Q: The target is a response regulator from Xanthomonadaceae, possibly a single domain of it: MGLDGKAVRVLLVEDEPTLMMVLEQAIAQVGYDVSKTAEDLPTALACAEEAAFDVAVLDVNLNGVESYPVADRLVELGVPFLFTTGLGANRLPDRFKGTPFLEKPFRLKEIAAALQSLRQELEVH

The starting nanobody, numbered sequentially, is: QVQLQESGGGLVQAGGSLRLSCAASGTIDDIFGMGWYRQAPGKEREFVATILSSGDKYYADSVKGRFTISRDNAKNTVYLQMNSLKPEDTAVYYCAVVRADNLTDFYWGQGTQVTVSS

Predicted complex (target, then binder):
């Protein structure tokens, strides 16, 4: 539940359709509204400009292309976000060093906790 | 480990109905969701329907109003009632289970063939 009593809105960026569906369902079940989805970098960049969400969940790898340009835009817009990744040894660029981060595979409780951290960032303003 | 046993597939004329069943056993105390996917020859596996442990149900747009998912919690069995079947519904239907302890991996059944003749 967001600051004004409405569910916090989430941009979900994930290139794998089956995981996209599961994540939409999981995010909804833990109390958030998936207001936008994107399956590739161009669509994610377009979504970032629409201001129709409060926080974002970004897969690092989108069909072999990294999502960092989307993350850079979200930083410019002041939108809290977290990364998901399938690479166990993946290193994020230094500019994202403090960004919340979930390594696949992850649990329902882990994405719930990560989203709660993003929600707290919104409440701080 | 999760084991899935599917049944109920077959051959039916367009406009007909079938009911699929999938029973789950094994490590099933933390199921997040159970559902159905399908794969037609030469196509990618696509989502059909899911029912979450919460009872919430989700359907692909192509099957809304024609398919109904339900669950018997006592038997850990999910059902897919398929009405008003079309030749485009012809596919192998796979039961899928997702556990809350691992959202990124699916447990899949062996698949059951559904063939809808025109």
């Amino acid at each position: 539940m967001g600051l004004d009593g409405k569910a916090v809105r989430v941009l979900l960026v994930e290139d794998e359709p089956t995981l996209m569906m599961v994540l939409e369902q999981a995010i909804a079940q833990v109390g958030y509204d998936v207001s936008k989805t994107a399956e590739d970098l161009p669509t994610a960049l377009a979504c970032a400009e629409e201001a129709a969400f409060d926080v974002a969940v970004l897969d690092v790898n989108l069909n072999g292309v990294e999502s960092y340009p989307v993350a850079d835009r979200l930083v410019e817009l002041g939108v809290p976000f977290l990364f998901t990744t399938g690479l166990g040894a993946n290193r994020l660029p230094d500019r994202f060093k403090g960004t919340p981060f979930l390594e696949k595979p992850f649990r329902l409780k882990e994405i719930a906790a990560a989203l709660q951290s993003l929600r707290q960032e919104l409440e701080v303003h | 480990q999760v084991q899935l046993q599917e049944s109920g597939g077959g051959l039916v004329q367009a406009g007909g109905s079938l009911r699929l069943s999938c029973a789950a056993s094994g490590t099933i105390d933390d199921i997040f969701g159970m559902g159905w996917y399908r794969q037609a020859p030469g196509k990618e596996r696509e989502f059909v329907a899911t029912i979450l442990s919460s009872g919430d149900k989700y359907y692909a747009d192509s099957v809304k109003g024609r398919f109904t998912i339900s669950r018997d919690n006592a038997k850990n069995t999910v059902y897919l009632q398929m009405n008003s079947l079309k030749p485009e519904d012809t596919a192998v239907y796979y039961c899928a289970v997702v556990r809350a302890d691992n959202l990124t991996d699916f447990y899949w059944g062996q698949g059951t063939q559904v063939t809808v003749s025109s």

A: All structures and outcomes here come from computational prediction, and real binding may differ.

Q: What do Gly33Leu and Ala100Arg do together?

A: They are predicted to boost binding, making this candidate the current lead. In CDR1, Leu33 brushes target Val22 and Gln25, where glycine had no steady contact. In CDR3, Arg100 keeps alanine's packing and backbone hydrogen bond with target Leu108. Binder Thr50 and Ser54 gain hydrogen bonds to target Gln25 and Gln29, respectively. Neither swap can be credited alone.

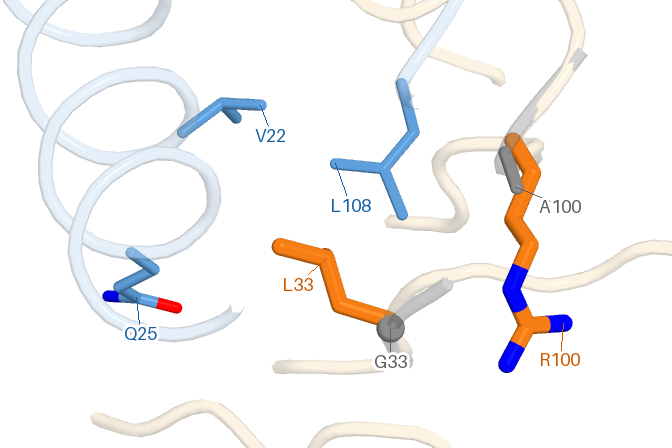
Gly33Leu and Ala100Arg near target Val22, Gln25 and Leu108, with old side chains gray, new ones orange and target residues blue. Each close-up shows one of several predicted models, with close polar atoms joined by dashes; only those that persist from model to model count as bonds in the text.

Q: What about Leu52Phe in CDR2?

A: It is predicted to diminish binding. The ring keeps target Gln25 but trades Gln29 for Met21. Binder Tyr58 gains a hydrogen bond, but Thr50 and Ser54 lose theirs, suggesting that the bulk unsettles its neighbors.

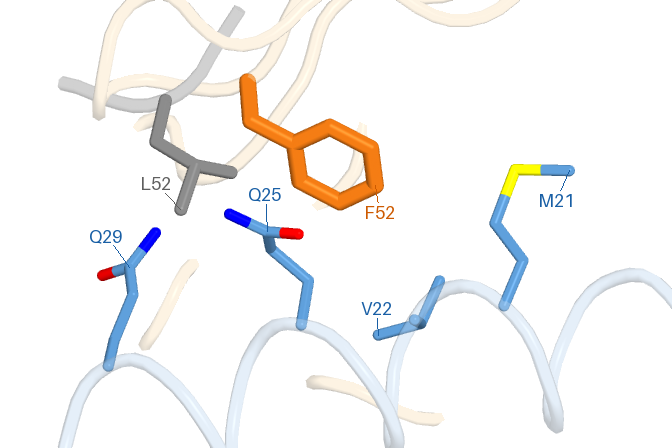
Leu52Phe with target Met21, Gln25 and Gln29.

Q: And Ser54Ile, in the same loop?

A: This swap is predicted to be tolerated, leaving the lead unchanged. Packing against target Gln29 replaces serine's hydrogen bond, apparently an even exchange.

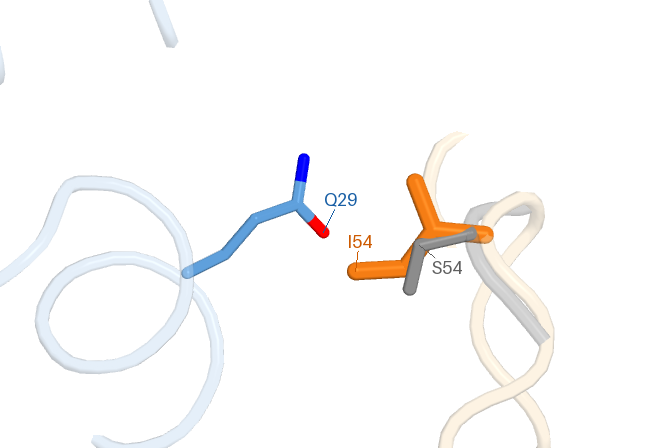
Ser54Ile with target Gln29.

Q: How does Ser54Asn fare?

A: Predicted binding stays about level, so serine remains. Although asparagine is polar, it too rests against target Gln29 without keeping the hydrogen bond.

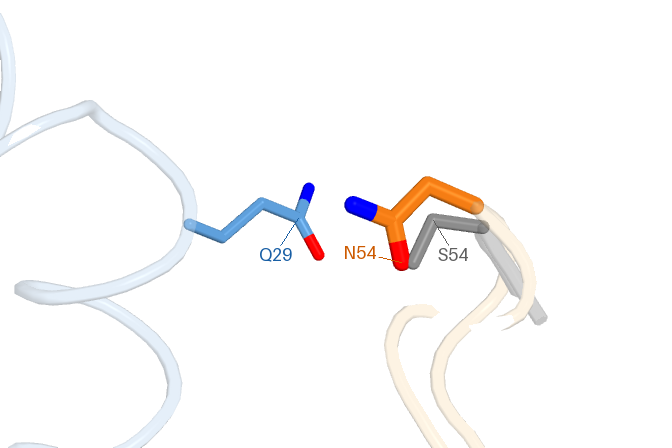
Ser54Asn with target Gln29.

Q: What happens with Leu33Phe and, in CDR3, Phe106Leu?

A: The pair is predicted to be damaging. Phe33 leans on target Gln25, while binder Thr50 loses its hydrogen bond to that residue. Leu106 retains target Val22 but gives up Thr18. Either swap could be responsible.

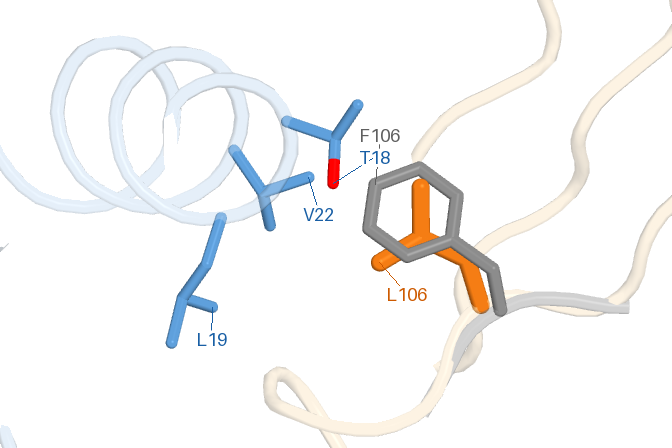
Phe106Leu with target Thr18, Leu19 and Val22.

Q: And Asp56Asn with Tyr58Phe, both in CDR2?

A: This candidate is predicted to diminish binding. Residue 56 still grazes target Gln29, and residue 58 still lies against Gln25. A charge and a hydroxyl are gone, but the contacts don't explain the decline.

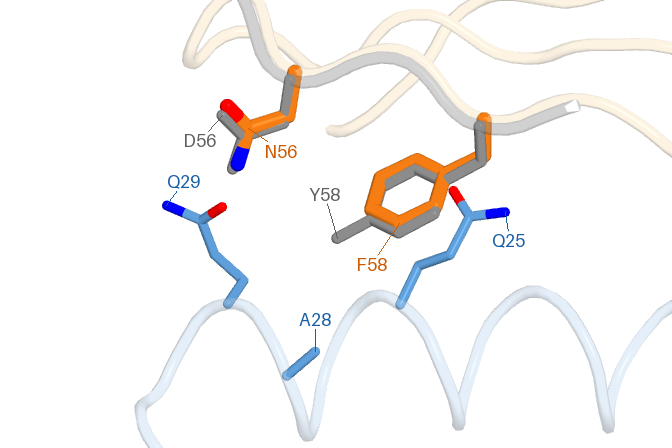
Asp56Asn and Tyr58Phe with target Gln25, Ala28 and Gln29.

Q: What about Ser53Asn together with Ser54Asn?

A: The combination is predicted to be advantageous and becomes the current lead. Ser53 had no steady contact; now both asparagines hydrogen-bond to target Gln29, and Asn54 also nestles against it. Amides suit glutamine because they both donate and accept hydrogen bonds. Since Ser54Asn alone was neutral, Asn53 probably makes the difference, perhaps in cooperation with its neighbor.

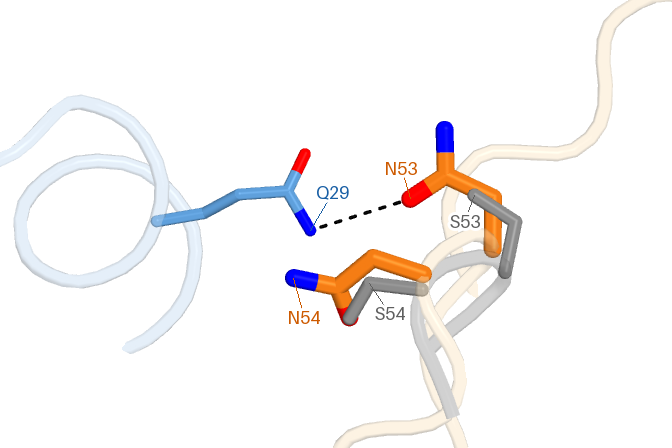
Ser53Asn and Ser54Asn with target Gln29.

Q: How does Tyr58Phe do alongside Asp101Leu in CDR3?

A: They are predicted to diminish binding sharply. Phe58 keeps target Gln25, and Leu101 lies against target Arg107, which aspartate only skimmed in the lead. That aspartate forms a salt bridge with Arg107 in the starting design, so losing its charge may matter, though Tyr58Phe could share the blame.

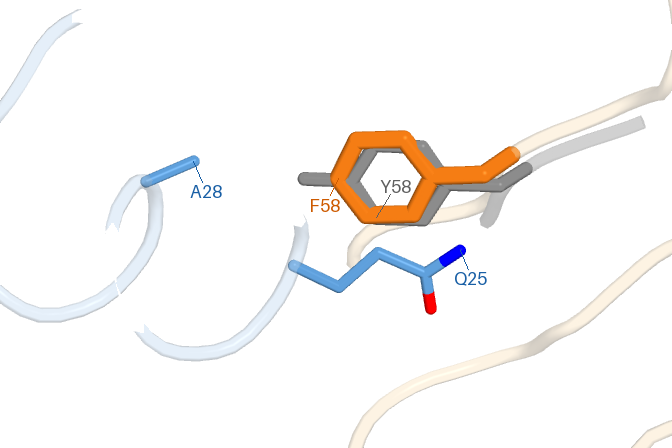
Tyr58Phe with target Gln25 and Ala28.

Q: What follows from Leu52Thr and Leu103Pro?

A: The candidate is predicted to be severely damaging, and the pose shifts. Thr52 loses target Gln25 and Gln29, merely brushing Met21. In CDR3, Pro103 keeps target Val22 and Arg107 but loses Leu108 and the backbone hydrogen bond to target Phe106. Proline has no amide hydrogen to donate, which may contribute.

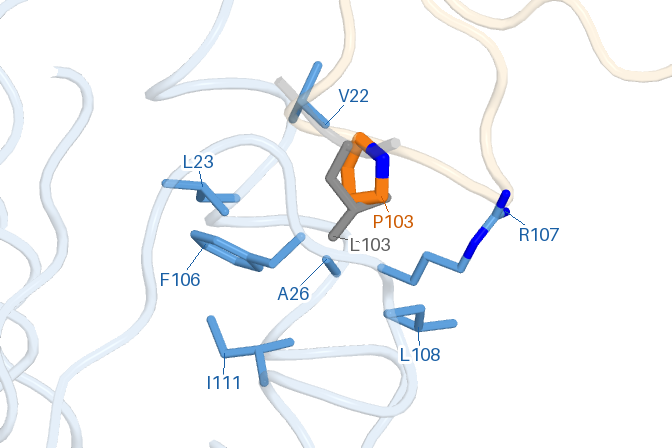
Leu103Pro with target Val22, Phe106, Arg107 and Leu108.

Q: And Arg100Leu with Asn102Ile, in CDR3?

A: Together they are predicted to diminish binding. Leu100 preserves the contacts with target Leu108, Ile102 meets target Pro105 as asparagine did, and binder Asp101 gains a salt bridge to target Arg107. The contacts leave this result unexplained.

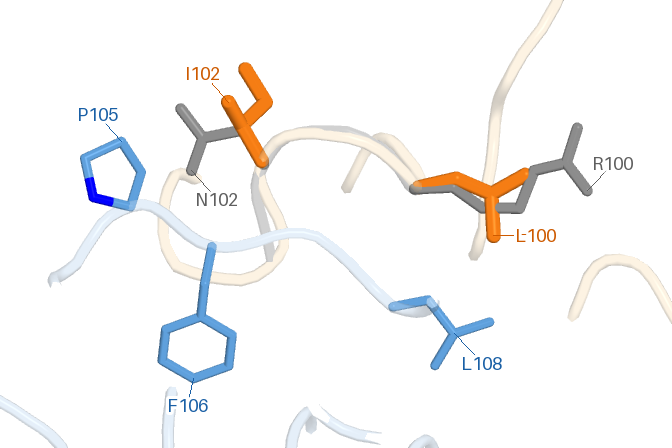
Arg100Leu and Asn102Ile with target Pro105, Phe106 and Leu108.

Q: What does Leu33Phe do alone?

A: It is predicted to be damaging. The ring presses on target Val22, where leucine lightly touched Val22 and Gln25. Both candidates carrying Phe33 fall behind, so the space may suit a smaller, more flexible side chain.

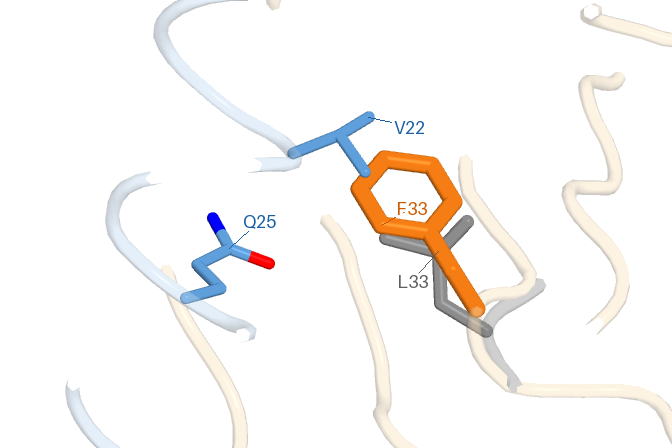
Leu33Phe with target Val22 and Gln25.

Q: How about Phe32Val in CDR1 with Thr50Tyr in CDR2?

A: These swaps are predicted to diminish binding greatly, and no reliable pose emerges. In the lead, Phe32 covers target Val22, Ala26 and Leu108, while Thr50 hydrogen-bonds to Gln25. Shrinking the first could leave a gap, and enlarging the second could cause crowding.

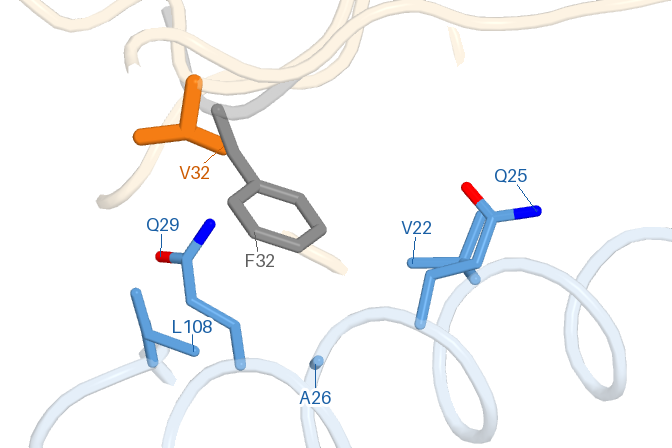
Phe32Val laid onto the earlier pose, with target Val22, Ala26 and Leu108.

Q: And Phe32Tyr with Arg100Met?

A: This pairing is predicted to be damaging. Tyr32 adds hydrogen bonds to target Gln29 and the Ala26 backbone but leaves Val22, and binder Asn54 loses its bond to Gln29. Met100 keeps only the backbone bond to target Leu108. Tyrosine may compete for Gln29, though the swaps can't be separated.

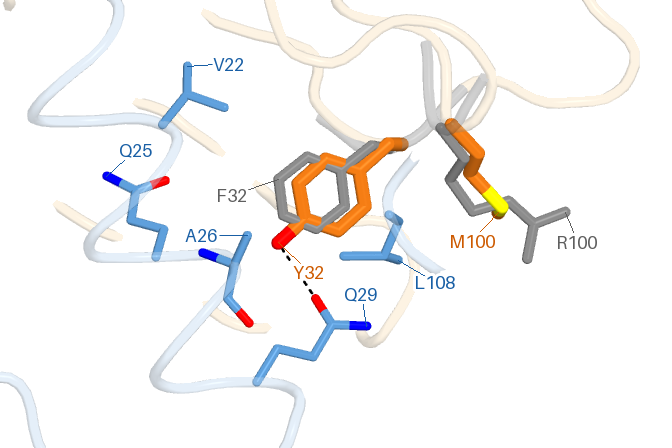
Phe32Tyr and Arg100Met with target Ala26, Gln29 and Leu108.

Q: What does the binder's Phe106Pro do?

A: It is predicted to boost binding, and this candidate becomes the current lead. Phenylalanine lay against target Thr18 and Val22, whereas proline only grazes Thr18. Binder Asn102 also loses touch with target Pro105. Contacts don't account for the gain; proline may stiffen CDR3 in a useful shape.

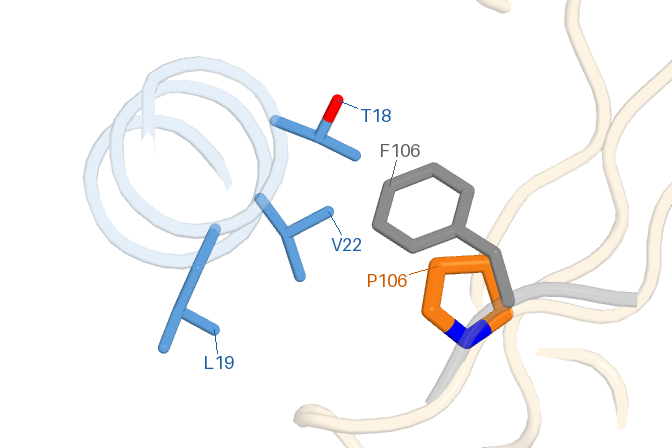
Binder Phe106Pro with target Thr18, Leu19 and Val22.

Q: What about Arg100Glu and Asp105Glu in CDR3?

A: They are predicted to be tolerated, and the lead stands. Glu100 keeps the packing and backbone bond with target Leu108, Glu105 skims target Pro105 as before, and binder Asp101 gains a salt bridge to target Arg107. A positive charge at 100 therefore seems dispensable.

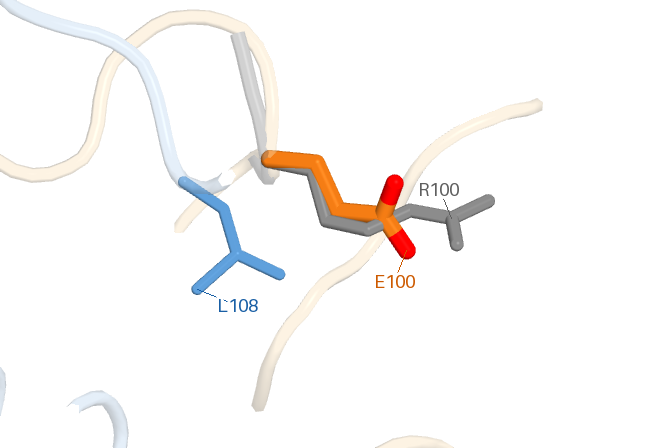
Arg100Glu with target Leu108.

Q: How do Phe32Trp and Tyr58Ile fare?

A: They are predicted to diminish binding, with the nanobody docking differently. Residue 32 leaves target Ala26, Gln29 and Leu108 for Lys104 and Pro105, while Ile58 adds Ala26 and Leu108 to its Gln25 contact. Tryptophan may be too large for the original site, but neither swap is isolated.

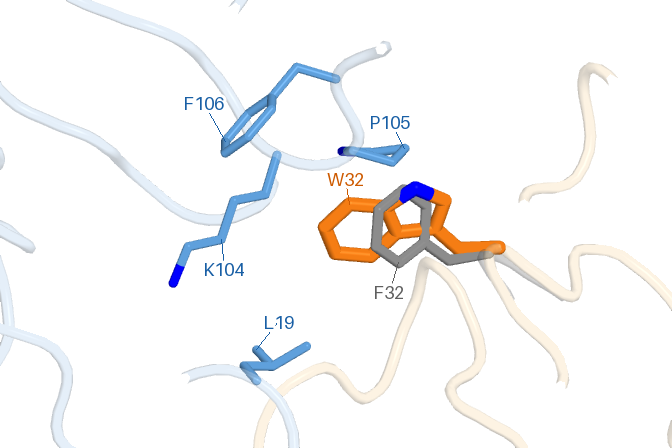
Phe32Trp, with the old binder laid onto the new pose, near target Lys104 and Pro105.

Q: And Leu103Phe?

A: It is predicted to be highly damaging. The ring reaches further into the target's hydrophobic patch, adding Leu23, Ala26 and Ile111, but the backbone hydrogen bond to target Phe106 disappears. The bulk plausibly pushes the backbone out of position. Pro103 lost that same bond.

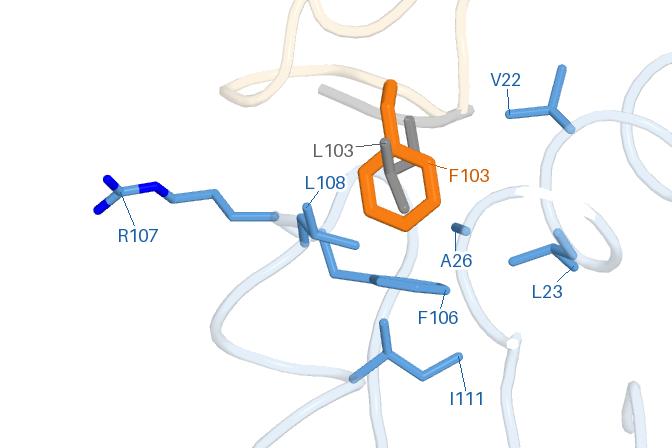
Leu103Phe with target Leu23, Ala26, Phe106 and Ile111.

Q: What about Thr50Leu with Thr104Met in CDR3?

A: The two are predicted to diminish binding substantially. Leu50 exchanges the hydrogen bond to target Gln25 for packing against Met21 and Gln25. Met104 adds target Leu23 to threonine's contacts. Binder Asn54 loses its bond to target Gln29, and binder Phe32 loses target Leu108, so either larger side chain may disturb the fit.

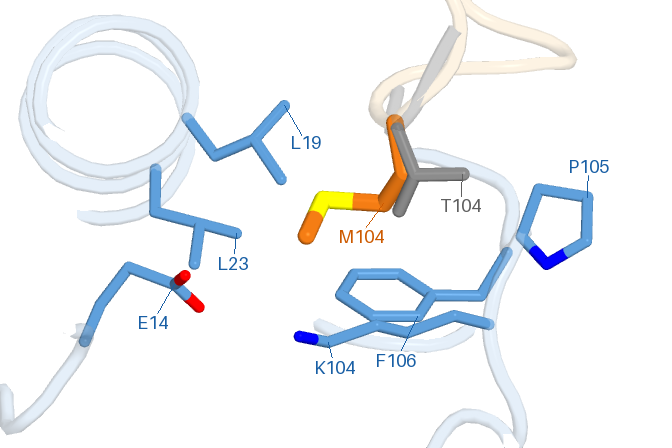
Thr104Met with target Leu19, Leu23, Lys104, Pro105 and Phe106.

Q: Which design comes out best overall?

A: The one carrying Gly33Leu, Ser53Asn, Ser54Asn, Ala100Arg and Phe106Pro. It is predicted to bind far better than the start, with a confidently modelled interface. Its sequence is: QVQLQESGGGLVQAGGSLRLSCAASGTIDDIFLMGWYRQAPGKEREFVATILNNGDKYYADSVKGRFTISRDNAKNTVYLQMNSLKPEDTAVYYCAVVRRDNLTDPYWGQGTQVTVSS

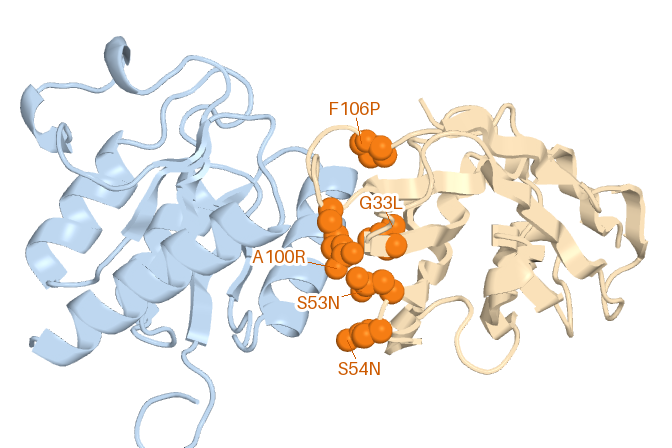
The final complex, with the target pale blue, the binder pale orange and side chains that differ from the start as orange spheres.

Q: What does this target want from a binder?

A: The predictions favor small polar partners for the target's helical glutamines: Thr50 for Gln25, and Asn53 and Asn54 for Gln29, with Leu52 and Tyr58 packed alongside. They favor well-fitted nonpolar groups nearby: Phe32 over target Ala26 and Leu108, Leu33 and Val98 near Val22, and framework aromatics Tyr37, Trp108 and Phe47 against Thr18 and Met21.

Along the target's 104–108 stretch, they favor backbone hydrogen bonds from binder residues 100 and 103, with leucine at 103, compact Thr104 beside it and proline at binder position 106. They disfavor phenylalanine at 33, 52 or 103 and, less certainly because those swaps came in pairs, replacing Phe32, Thr50, Tyr58, Asp101 or Thr104. Extra contact that costs existing hydrogen bonds is generally a poor trade in these models.